# Side-chain replacements in a minibinder against exodeoxyribonuclease 7 small subunit

The target is the exodeoxyribonuclease 7 small subunit from Actinomycetaceae.

Target sequence: MNPAAANGQVPNQNQPVDPSQLSYEQARAELIEVVRGLDSRDIPLESALAMWERGQALAARCQQVLDAARVKVENAGQQ

Starting binder sequence: VPIPGPNATHAERAAYRLSQVRETFRRLLAFALAIFLAFKRYLTRARKTADGRDRRTIDRVLRASARGIRATRAA

All structures and binding outcomes here are predicted in silico, not measured.

## Round 1: A38F

Replacing A38 with phenylalanine in the binder's first helix is expected to hurt, so the starting design remains the template, the best design so far on which each round builds. The alanine sits against target V35 and L38, whereas the variant cannot be placed reliably on the target. A plausible reading is that a space suited to a methyl group cannot hold an aromatic ring.

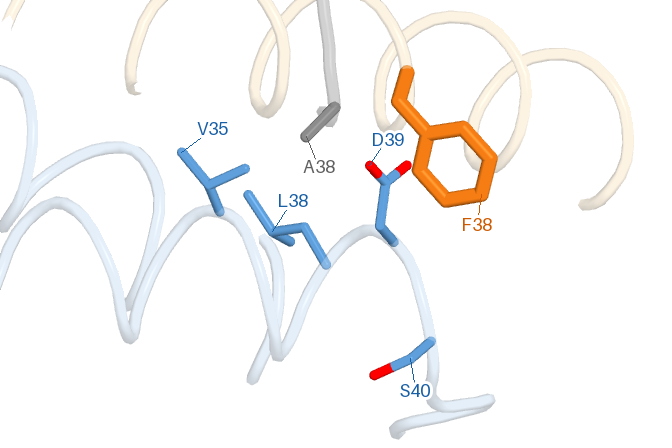
A38F laid onto the template's pose, with the old side chain in gray, the new one in orange and target V35, L38, D39 and S40 in blue. Here and below, any dashes link polar atoms that lie close in one sampled model; only those that persist from model to model count as bonds in the text.

## Round 2: V61I

V61I, in the binder's second helix, ranks about level with the template and is not kept. Valine rests against target L49, while isoleucine only grazes it. The extra carbon appears to add no useful hydrophobic contact.

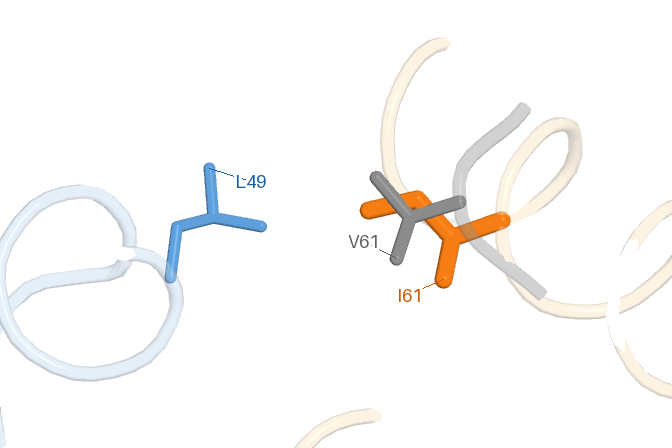
Binder V61I beside target L49.

## Round 3: A34I

The first-helix replacement A34I makes little predicted difference, and the template stands. Isoleucine packs against target V35, which alanine hardly reaches. Elsewhere, binder T24, F25 and F31 lose their respective contacts with target Y24, L66 and I32, which may cancel the local gain.

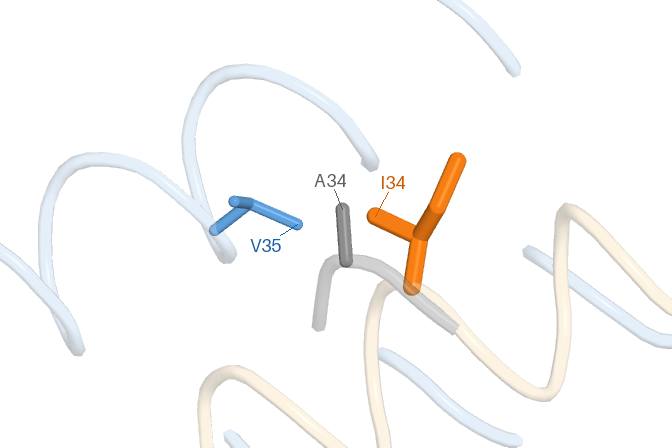
Binder A34I beside target V35.

## Round 4: V21F

With V21F in its first helix, the binder performs much like the template in silico, so valine stays. Valine contacts target R70; the ring also reaches L66, A69 and V73, and binder L18 picks up target V73. There seems to be room for bulk here, but covering more of this target helix brings no evident benefit.

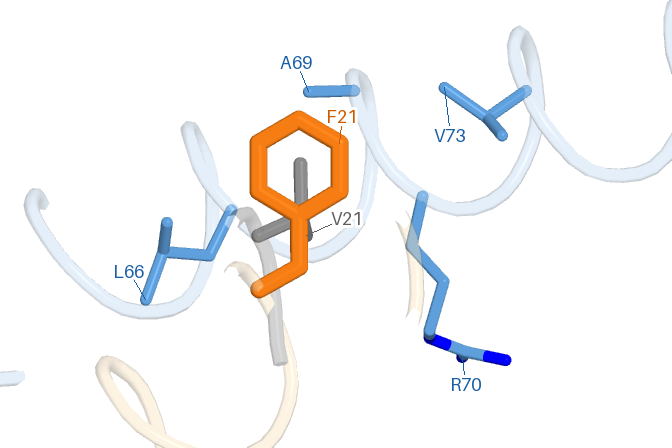
Binder V21F with target L66, A69, R70 and V73.

## Round 5: F25T

F25T, in the first helix, outperforms the template in silico and is carried forward. Phenylalanine lies against target Q63 and L66, which the small, polar threonine only skims. Binder L18 and F31 also lose contact with target R70 and R28, respectively, and binder R45 loses its hydrogen bond to the backbone of target D39. These losses do not explain the improvement, though removing the ring may let the helix settle more comfortably.

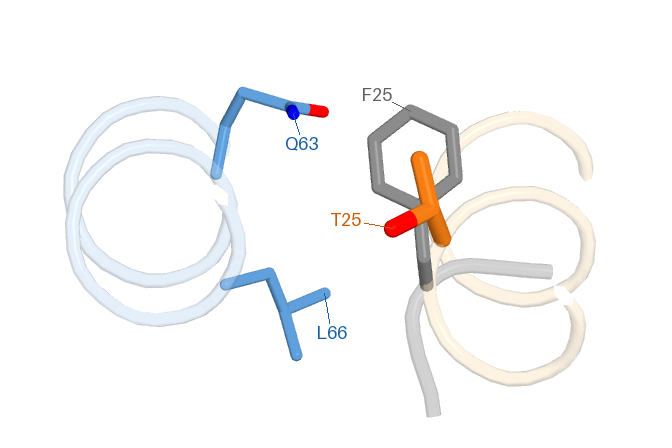
Binder F25T with target Q63 and L66.

## Round 6: R41K

The first-helix variant R41K is expected to be a weaker binder than the template and is dropped. Binder R41 forms a salt bridge with target D39, but with lysine there is no dependable model of the complex. Both residues are positive, so charge alone seems insufficient. Arginine's longer reach and its flat guanidinium group, well suited to pairing with a carboxylate, may be what matters.

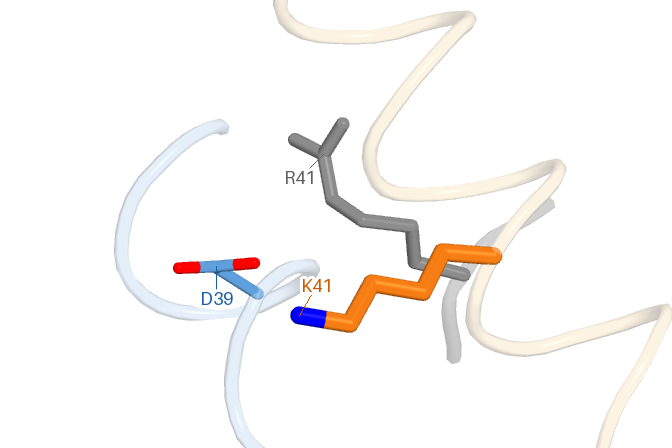
Binder R41K beside target D39.

## Round 7: F31L

F31L, midway along the first helix, ranks far higher and joins the template. Phenylalanine contacts target I32, whereas leucine packs against both target L31 and I32, and binder V21 gains target A69. The smaller, branched side chain probably fits this aliphatic patch better than a rigid ring does, although the change in contacts is modest for so large an effect.

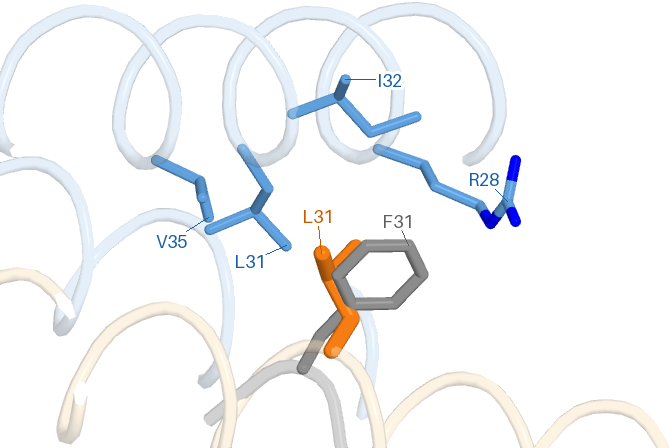
Binder F31L with target R28, L31, I32 and V35.

## Round 8: I35F

One helical turn along, I35F is expected to help and is retained. Isoleucine touches target L31, V35 and W52; phenylalanine keeps these and extends to V34, L38, G55 and Q56. Binder V61 and S65 now meet target W52 and binder A38 meets target L38, while binder F39 loses target L49. The longer side chain likely fills the largely hydrophobic groove between the target's helices more completely.

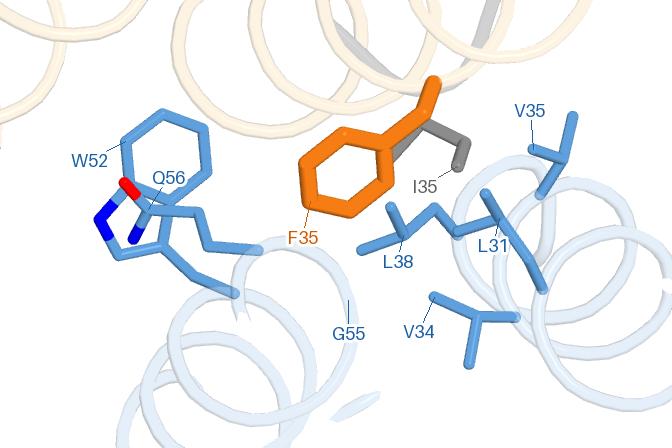
Binder I35F among target L31, V34, V35, L38, W52, G55 and Q56.

## Round 9: S65N

S65N, in the second helix, is expected to give a stronger binder and becomes part of the template. Serine simply rests against target W52, while asparagine also forms a hydrogen bond to it. Binder A64 gains contact with that tryptophan, binder F36 shifts from it to target Q56, and binder F35 and A38 lose target L38. The benefit plausibly comes from the longer amide reaching a polar partner that the short hydroxyl misses.

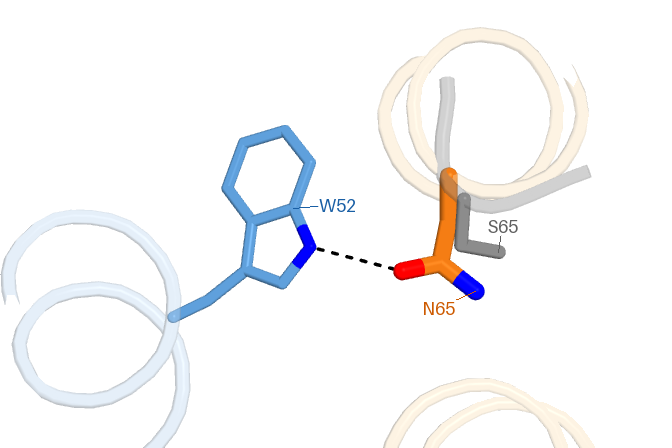
Binder S65N beside target W52.

## Round 10: F39A

Trimming the first helix with F39A leaves the ranking about where it was, and the template keeps phenylalanine. The ring contacts target L38, A48, M51 and W52, whereas alanine only brushes L38 and W52. Binder F35 regains target L38 as binder Y42 loses it, and binder V61 loses target L49. The neighbouring F35 may compensate in part, but the contacts do not explain why so much packing is dispensable.

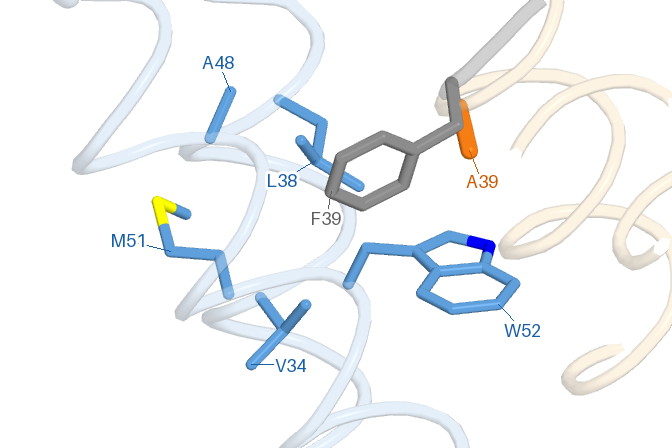
Binder F39A with target V34, L38, A48, M51 and W52.

## Round 11: F35M

F35M roughly matches the template in silico and is not adopted. Methionine preserves this first-helix position's contacts with target L31, V34, V35, G55 and Q56, but not W52. Binder R45 gains a salt bridge with target D42, and binder Y42 loses target L38. Taken with round 8, this suggests that the groove rewards hydrophobic reach more than aromatic character, since both side chains extend farther than isoleucine.

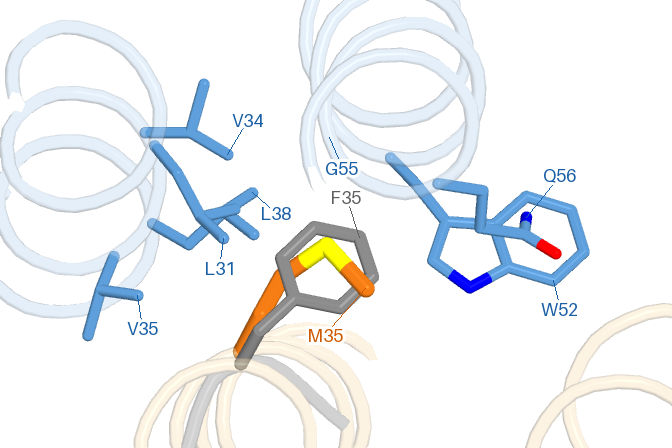
Binder F35M among target L31, V34, V35, L38, W52, G55 and Q56.

## Round 12: F36Y

Adding a hydroxyl through F36Y, in the first helix, is expected to neither help nor hurt, so the template is unchanged. Both rings lie against target Q56, and tyrosine also forms a hydrogen bond to it. That bond may do little more than replace those the two polar groups would otherwise make with water.

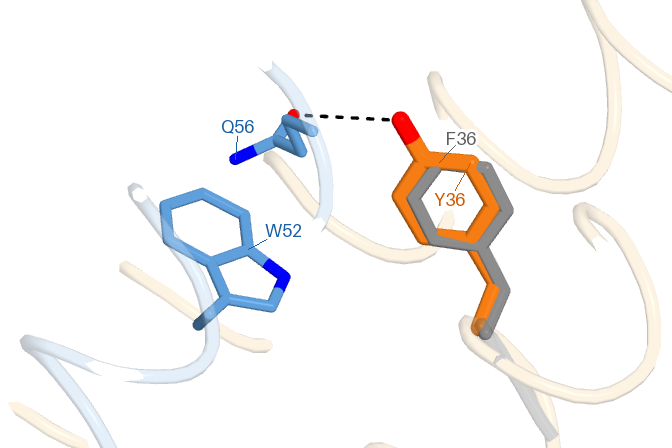
Binder F36Y with target W52 and Q56.

## Round 13: T24K

The first-helix replacement T24K ranks alongside the template and is set aside. Lysine contacts target Y24 and L66 just as threonine does. Its aliphatic stem presumably supplies similar packing, while its charge finds no salt bridge.

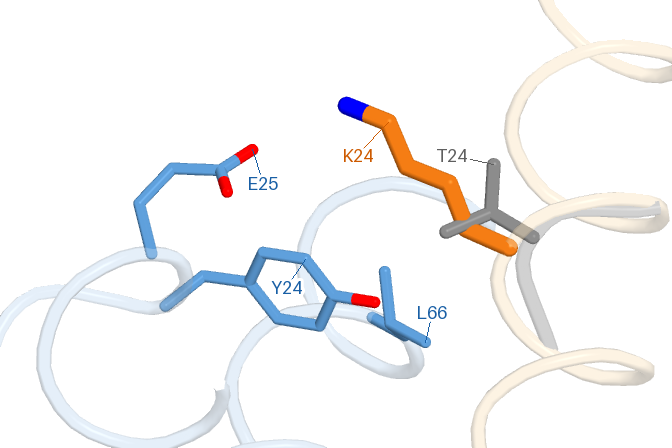
Binder T24K with target Y24, E25 and L66.

## Round 14: Y42H

Predicted binding is about the same with Y42H, late in the first helix, and tyrosine stays. Tyrosine packs against target L38, I43, L45 and A48 and forms hydrogen bonds to the backbone of I43 and L45. The shorter histidine keeps the packing with target L38 and I43 and bonds to the backbone of L38 instead, while binder F35 and A38 also gain contact with that leucine. Either polar ring seems able to engage the backbone in or near this target loop.

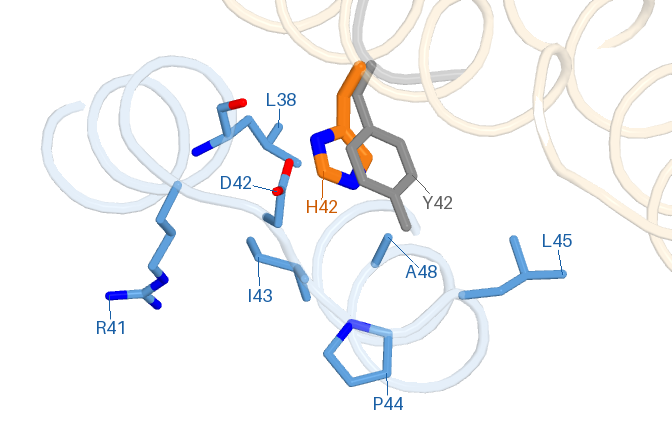
Binder Y42H with target L38, R41, D42, I43, P44, L45 and A48.

## Round 15: L28F

L28F, in the first helix, ranks neither clearly higher nor lower and is not carried forward. Leucine sits against target C62, Q63 and L66; phenylalanine adds target A59, and binder L18 gains target V73. Leucine apparently already provides the useful hydrophobic cover at this site.

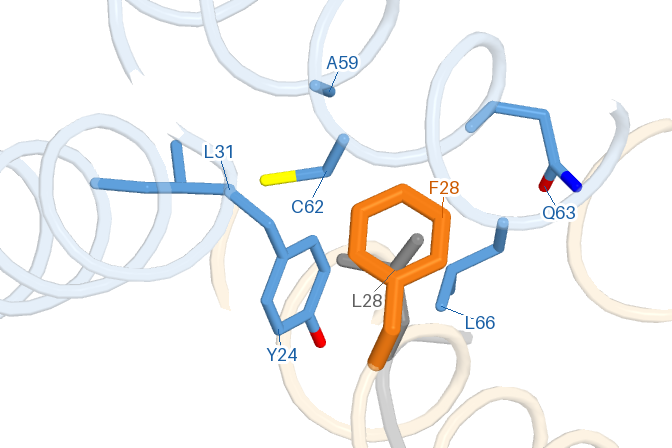
Binder L28F with target Y24, L31, A59, C62, Q63 and L66.

## Round 16: A14V

Early in the first helix, A14V is essentially neutral in silico, and the template keeps alanine. Alanine has only glancing contact with target V73 and G77. Valine packs against G77, and binder L18 gains target V73, but these additions at the edge of the interface are probably too peripheral to matter.

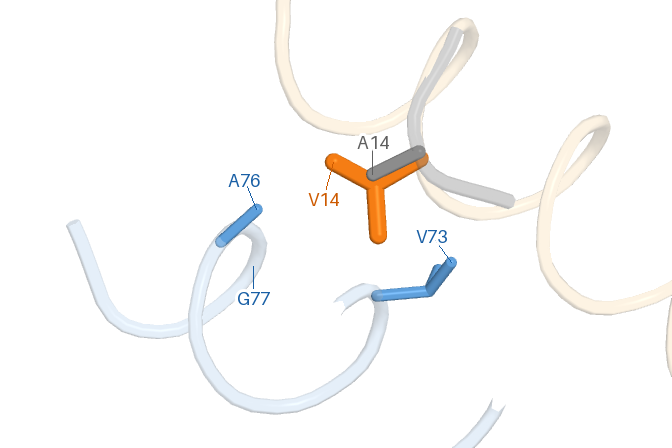
Binder A14V with target V73, A76 and G77.

## Final design: F25T, F31L, I35F and S65N

The best design overall is the template from round 9, which carries these four replacements and ranks far higher than the start.

Final binder sequence: VPIPGPNATHAERAAYRLSQVRETTRRLLALALAFFLAFKRYLTRARKTADGRDRRTIDRVLRANARGIRATRAA

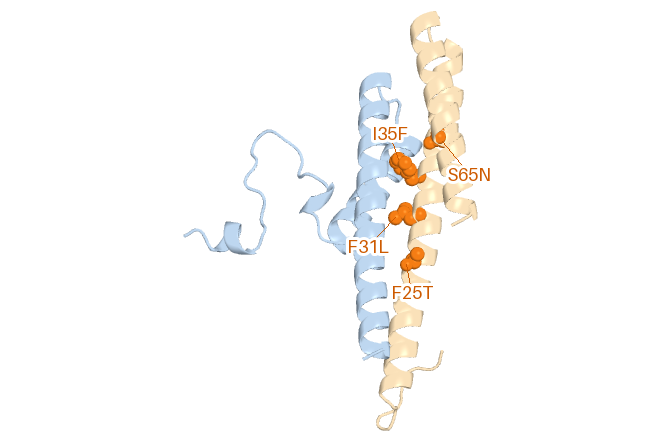
The whole final complex, with the target in pale blue, the binder in pale orange and the side chains that differ from the start as orange spheres.

The predictions favor a binder whose first helix lays well-sized hydrophobic side chains along the target's helices. Leucine is strongly preferred to phenylalanine at binder position 31, against target L31 and I32. Position 35 suits a long hydrophobic residue, phenylalanine or methionine, that reaches across to target G55 and Q56, while position 25 does better with threonine than with phenylalanine.

The favored polar contacts are arginine at binder position 41, paired with target D39, and asparagine at 65, hydrogen-bonded to target W52. Tyrosine or histidine at binder position 42 engages the target's backbone, and leucine or phenylalanine at 28 covers the patch around target L66. Binder F39 packs broadly, yet alanine is tolerated there.

The replacements to avoid, on these predictions, are a bulky ring in place of binder A38 and lysine in place of binder R41. The larger side chains tried at binder positions 14, 21, 24, 28, 34, 36 and 61 offer no clear advantage, so fit in the central groove appears to count for more than added contact elsewhere.